User: The target is large ribosomal subunit protein uL23 from Methylococcus capsulatus: MNQIELMRTLIAPVVSEKSTAGAEKNRQFVFRVKPAASKLQIKSAVELMFGVKVDSVRILNVKGKSKRFGRFMGQRSDWKKAYVKLKPGFDIELAVN

The starting antibody Fv, numbered sequentially along each chain, is: VH: EVQLVQSGAEVKKPGASVKVSCKASGYNLSTSNMHWVRQAPGQGLEWIGGIYLVRDETKYRRKFQGRVTMTADTSTSTVYMELSSLRSEDTAVYYCTRDKVGLFGAVIDYWGQGTLVTVSS VL: DVQVTQSPSSLSASVGDRVTITCRSSQSLDLLGWMKYLSWYLHKPGKAPQLLIYGVSNRLSGVPDRFSGSGSGTDFTLTISSLQPEDFATYYCLQTLLEPFTFGQGTKVEIK

Predicted starting complex, target first:
Amino acid sequence: MNQIELMRTLIAPVVSEKSTAGAEKNRQFVFRVKPAASKLQIKSAVELMFGVKVDSVRILNVKGKSKRFGRFMGQRSDWKKAYVKLKPGFDIELAVN
Amino acid sequence: EVQLVQSGAEVKKPGASVKVSCKASGYNLSTSNMHWVRQAPGQGLEWIGGIYLVRDETKYRRKFQGRVTMTADTSTSTVYMELSSLRSEDTAVYYCTRDKVGLFGAVIDYWGQGTLVTVSS
Amino acid sequence: DVQVTQSPSSLSASVGDRVTITCRSSQSLDLLGWMKYLSWYLHKPGKAPQLLIYGVSNRLSGVPDRFSGSGSGTDFTLTISSLQPEDFATYYCLQTLLEPFTFGQGTKVEIK
């Protein structure tokens, strides 16, 4: 898997009061990831993109919602949420100052 | 707060080597990436390579591969760039830089004061 | 390698003028629209380069509001809304998506 393809494993960060608290207290960051992404791919992507070391990855599969498209019913793709805990001494800056 | 302080100017003959130091202060060197960039007289900025301390990697621009070595001594918070087989076209100001990576991507945010290396026959 | 090209290569302007510099890359610098690997630097003779804008549009703390960045994909712009005497310098864009990192060739801004 090339470097660009690996980086695309992470779809978006999840930023909320709960996830911000986890980042501040437990070095835990939350990302939406591709449904096919493995824990190893997620770990590698986070380490590559942010220059950190990952302690653990926990995955939560999120079922896609059914959605009406005119006269048709369709289903959005499933996706994954990843909880990524960094090793001690590492952090990801939520904003550059 | 964050400072990158480089070693002084050097004059070298063709075929020699030069080793430029860059002392970092105000942050933990071992959790960051460092890059070297140069500017020859009348030219633009040119990335030479980077030392990725967290991943224990170095990456060099192809034209410098085999002539450049980047190292770090975390006990003194110092990185080094050694360039060998010097040519007159290597005359330039050499900068060390810090790479700060955040949620929105990699950022080269701090620069050393620059080190003039003059290569003259 | 990713190539980046700036235009113009130089320009002359008066204090108070609006200045626009463009940077074009040989491939998209967006990653899912979320991370953007283009930054802008100011460089004066005898001084180290200085970061102005990172991630296309994010102004570094302490950089005056007159500096702004925009763009996406392959086309990017640095704008100085009202040029000041201290703004004459050479400006560079930098892509950091893929090694080797590559600078644009620079845009020299001269005050009339």

All structures and binding effects here are computed rather than measured, and may be mistaken.

Assume the first trial introduces heavy K100G. Is binding predicted to drop?

Model: Yes, it is predicted to drop. Heavy K100, in CDR-H3, rests against target E93, and glycine removes a positive side chain beside that acid. This may explain the loss, though the glycine cannot be placed reliably. The starting design remains the template.

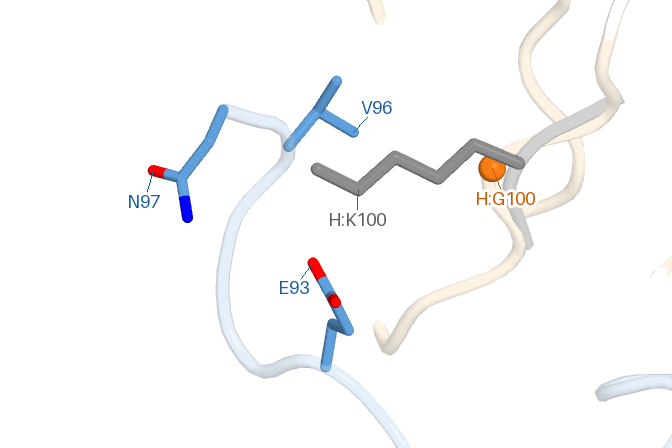
Heavy K100G is shown with the old side chain gray, the new residue orange, and target E93, V96 and N97 blue. These views use one predicted model apiece and draw its polar contacts as dashes; a bond that most other predictions lack is treated as absent in the text.

User: Does light W34F undermine what the template already does well?

Model: No, it is predicted to keep pace. In CDR-L1, tryptophan covers target L10, I11, A12, P13, F31 and M49. Phenylalanine reaches only I11, A12 and P13, suggesting that a nonpolar ring on this stretch is enough. The template keeps tryptophan.

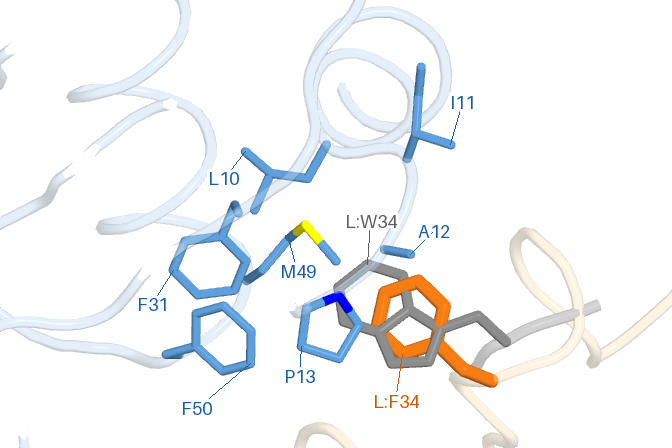
Light W34F is shown with target L10 to P13, F31 and M49.

User: What would you expect light L32I to do to binding strength, if anything?

Model: Probably strengthen it. This CDR-L1 residue moves from target R8 and I11 to M7. Light L31 trades its packing on target M7 and R8 for a backbone hydrogen bond to R8, light Y37 leaves M7, and heavy L103 gains target F31. Branching closer to the backbone may help the loop settle differently. The mutation joins the template.

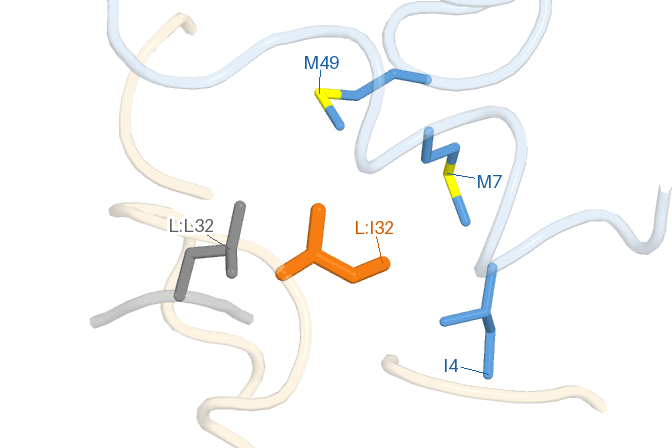
Light L32I is shown near target I4, M7 and M49, with the old binder overlaid on the new pose.

User: Assume heavy D99Y is introduced. Is binding predicted to drop?

Model: No, it is predicted to rise greatly. Neither residue at this CDR-H3 position holds a steady contact with the target. Elsewhere, light Y54 gains a hydrogen bond to the target V96 backbone, and light L60 replaces light S61 against target N97, while heavy V54 and L103 lose target V52 and F50, respectively. These exchanges do not readily explain so large a gain, which might reflect a change in loop shape. The template takes on D99Y.

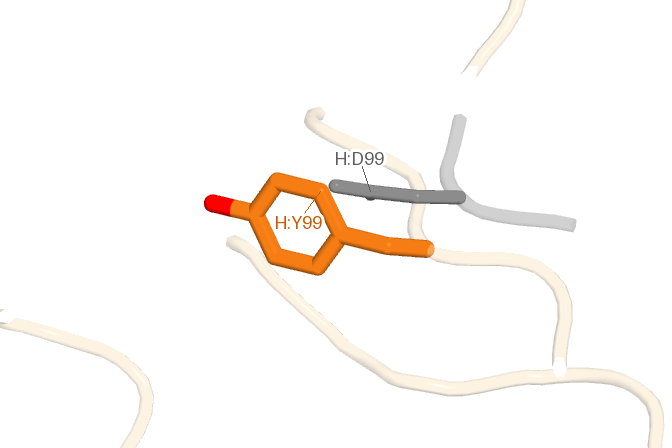
Heavy D99Y is shown with no target residue near enough to draw.

User: Does heavy T31I undermine the template?

Model: No, predicted binding keeps pace. Both side chains lie against target F90 from CDR-H1, so extra hydrophobic bulk seems to add little. Threonine stays.

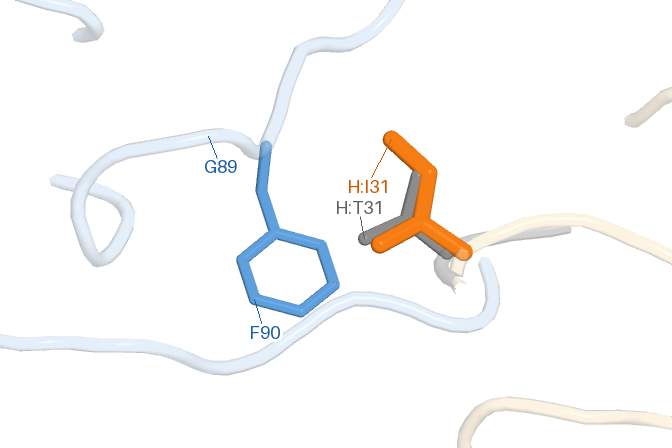
Heavy T31I is shown with target G89 and F90.

User: What would you expect from heavy V101I?

Model: Probably little change. This CDR-H3 residue keeps target F50 and adds M49. Heavy L103 also reaches target F50, and light I32 reaches target I4 and M49. The added contacts bring no clear predicted benefit, so valine stays.

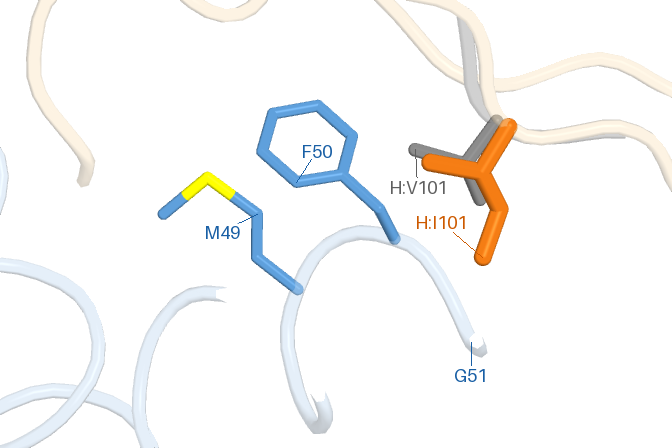
Heavy V101I is shown with target M49, F50 and G51.

User: Suppose a trial introduces light G33A. Is binding predicted to drop?

Model: No, it is predicted to stay level. Glycine and alanine both just graze target I11, so CDR-L1 appears to tolerate the methyl group without profiting from it. The template is unchanged.

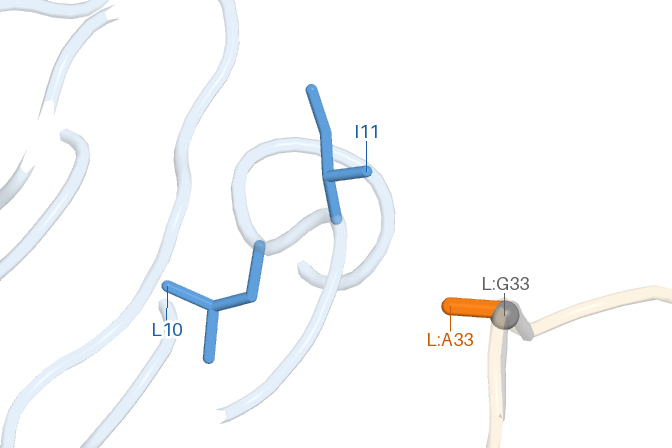
Light G33A is shown with target L10 and I11.

User: Does light W34Y undermine what the template does well?

Model: Yes, it undermines predicted binding. Tyrosine keeps target L10 through P13 but loses F31 and M49. New contacts from heavy F104 to target V15, heavy D109 to target V96 and light I32 to target I4 do not compensate. Since phenylalanine holds level with fewer contacts, albeit on an earlier template, the likely difficulty is a polar hydroxyl on a greasy patch. Tryptophan stays.

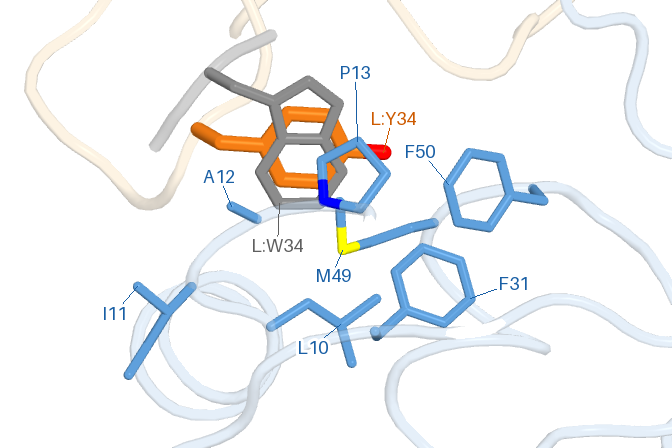
Light W34Y is shown with target L10 to P13, F31 and M49.

User: What would light L60N do to binding, if anything?

Model: Probably nothing much. Leucine in CDR-L2 leans on target V96 and N97, whereas asparagine only brushes N97. This particular packing at the target's C-terminus seems dispensable. The template keeps leucine.

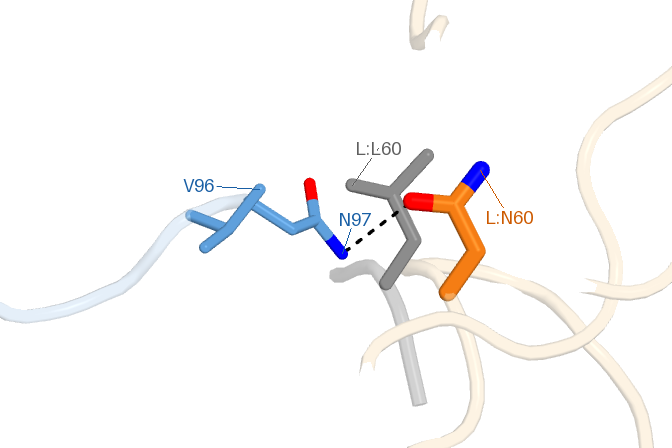
Light L60N is shown with target V96 and N97.

User: Assume heavy G102N is introduced. Is binding predicted to fall?

Model: No, it is predicted to stay level. Glycine in CDR-H3 skims target F50, I92 and E93, while asparagine sits against E93, L94 and A95. Heavy L103 gains target F50 and light I32 gains target I4, but heavy F104 swaps target P13 for L94, and light L60 loses target N97. The gains and losses may cancel, and glycine stays.

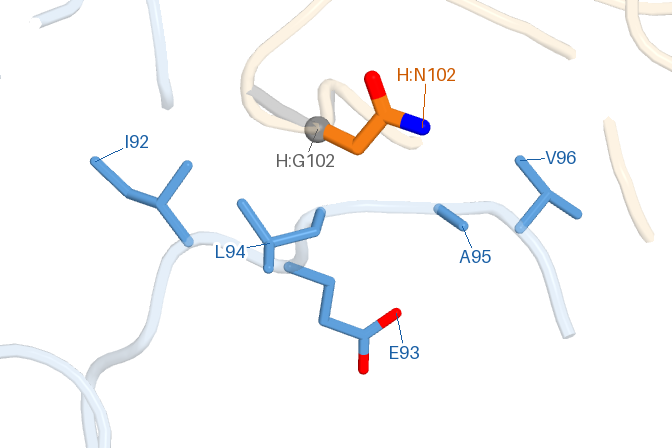
Heavy G102N is shown with target I92 to V96.

User: Does heavy G105N undermine the template?

Model: No, it is predicted to build on it. Glycine has no lasting target contact, and asparagine only grazes target V96. Meanwhile, heavy F104 gains target L94 and light I32 gains target I4 and M49, while light W34 loses target F31 and light M35 loses target M49. The benefit may be indirect, perhaps from a less flexible CDR-H3. This mutation is carried forward.

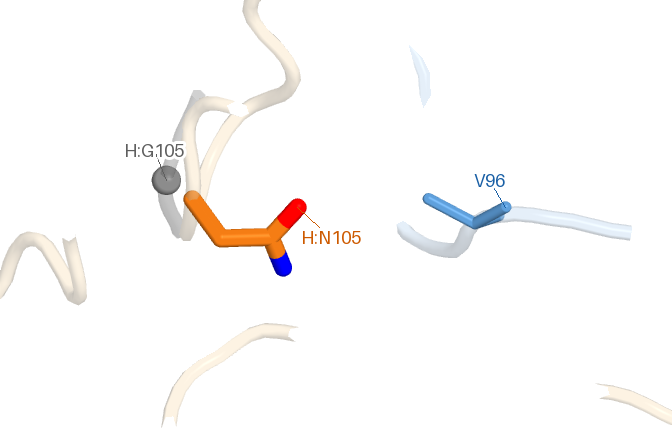
Heavy G105N is shown with target V96.

User: How would you expect light W34M to affect binding?

Model: It would probably weaken it severely. Tryptophan spans target L10 through P13 and M49, but methionine makes only glancing contact with I11 and A12, and the binder shifts. Light L31 and M35 pick up target R8 and P13, respectively, yet heavy T31 loses target F90 and heavy V54 loses target G51 and K53. A flexible chain apparently cannot anchor the pose as a flat ring does. The template keeps tryptophan.

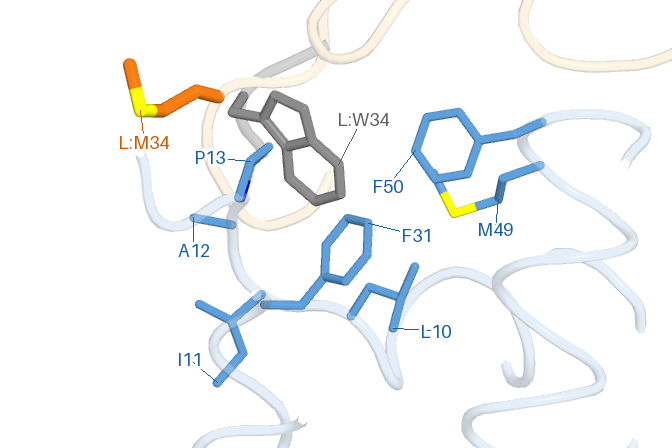
Light W34M is shown with target L10 to P13, F31 and M49.

User: Assume heavy T31V is introduced. Is binding predicted to drop?

Model: No, it is predicted to hold steady. Valine resembles threonine in shape and meets the same target F90, suggesting that the hydroxyl matters little. The mutation is not kept.

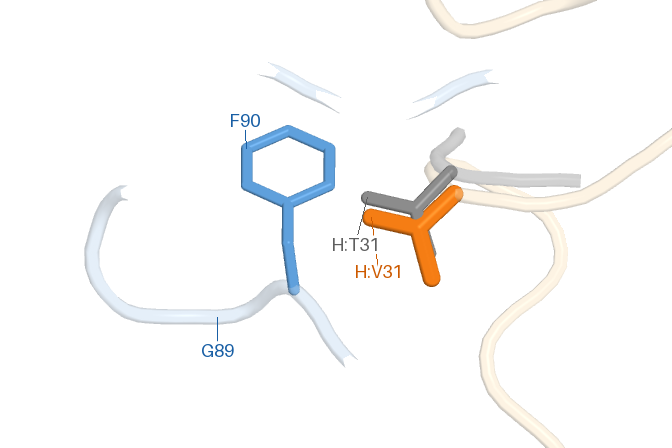
Heavy T31V is shown with target G89 and F90.

User: Does heavy T31R undermine the template?

Model: No, it is predicted to keep pace. Arginine retains target F90, adds packing against G89 and forms a hydrogen bond to its backbone, while heavy V54 regains target V52. The cost of ordering a long side chain may offset these additions. Threonine stays.

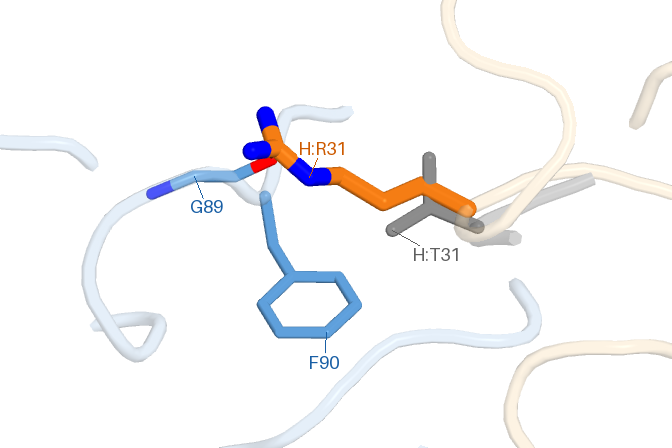
Heavy T31R is shown with target G89 and F90.

User: What would you expect heavy L103R to do to binding?

Model: Probably weaken it. Leucine in CDR-H3 nestles among target P13, F31, I92 and L94, with a backbone-to-backbone hydrogen bond to E93. Arginine keeps that bond and the I92 and L94 contacts, adding target F29 and a hydrogen bond to the I92 backbone, but it loses P13 and F31. Placing a charge among these nonpolar residues likely costs more than the new bond returns. Leucine stays.

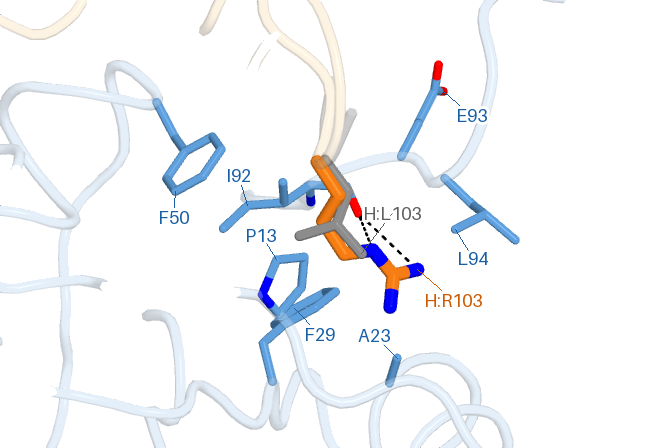
Heavy L103R is shown with target P13, F29, I92, E93 and L94.

User: Which design is best overall?

Model: The one combining light L32I, heavy D99Y and heavy G105N is predicted to bind far better than the start, with a confidently modelled interface. Its sequence is: VH: EVQLVQSGAEVKKPGASVKVSCKASGYNLSTSNMHWVRQAPGQGLEWIGGIYLVRDETKYRRKFQGRVTMTADTSTSTVYMELSSLRSEDTAVYYCTRYKVGLFNAVIDYWGQGTLVTVSS VL: DVQVTQSPSSLSASVGDRVTITCRSSQSLDLIGWMKYLSWYLHKPGKAPQLLIYGVSNRLSGVPDRFSGSGSGTDFTLTISSLQPEDFATYYCLQTLLEPFTFGQGTKVEIK

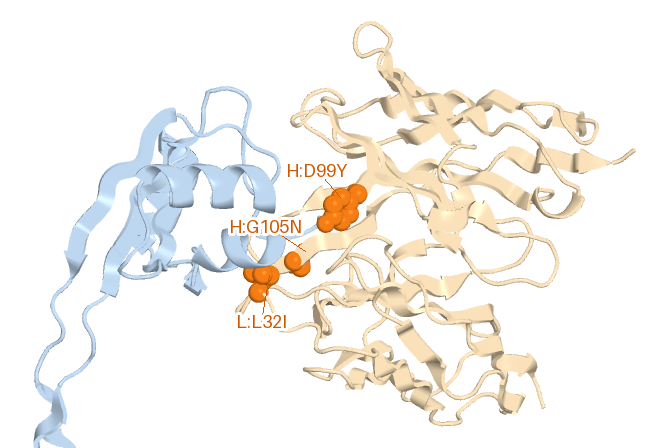
The final complex is shown with the target pale blue, the binder pale orange, and side chains that differ from the start as orange spheres.

User: What does this target want from a binder?

Model: The predictions favor two hydrophobic anchors: tryptophan or phenylalanine at light 34, over target I11 to P13, and leucine at heavy 103, among target P13, F31, I92 and L94. Beside them, they favor isoleucine at light 32, against target I4, M7 and M49, and lysine at heavy 100, which forms a salt bridge with target E93 in the final model. Tyrosine at heavy 99 and asparagine at heavy 105 help despite little direct contact, possibly by shaping CDR-H3.

Heavy 31 accepts varied side chains, and extra contacts at heavy 101 or 102 bring no clear gain. The predictions argue against glycine at heavy 100, arginine at heavy 103, and tyrosine or especially methionine at light 34.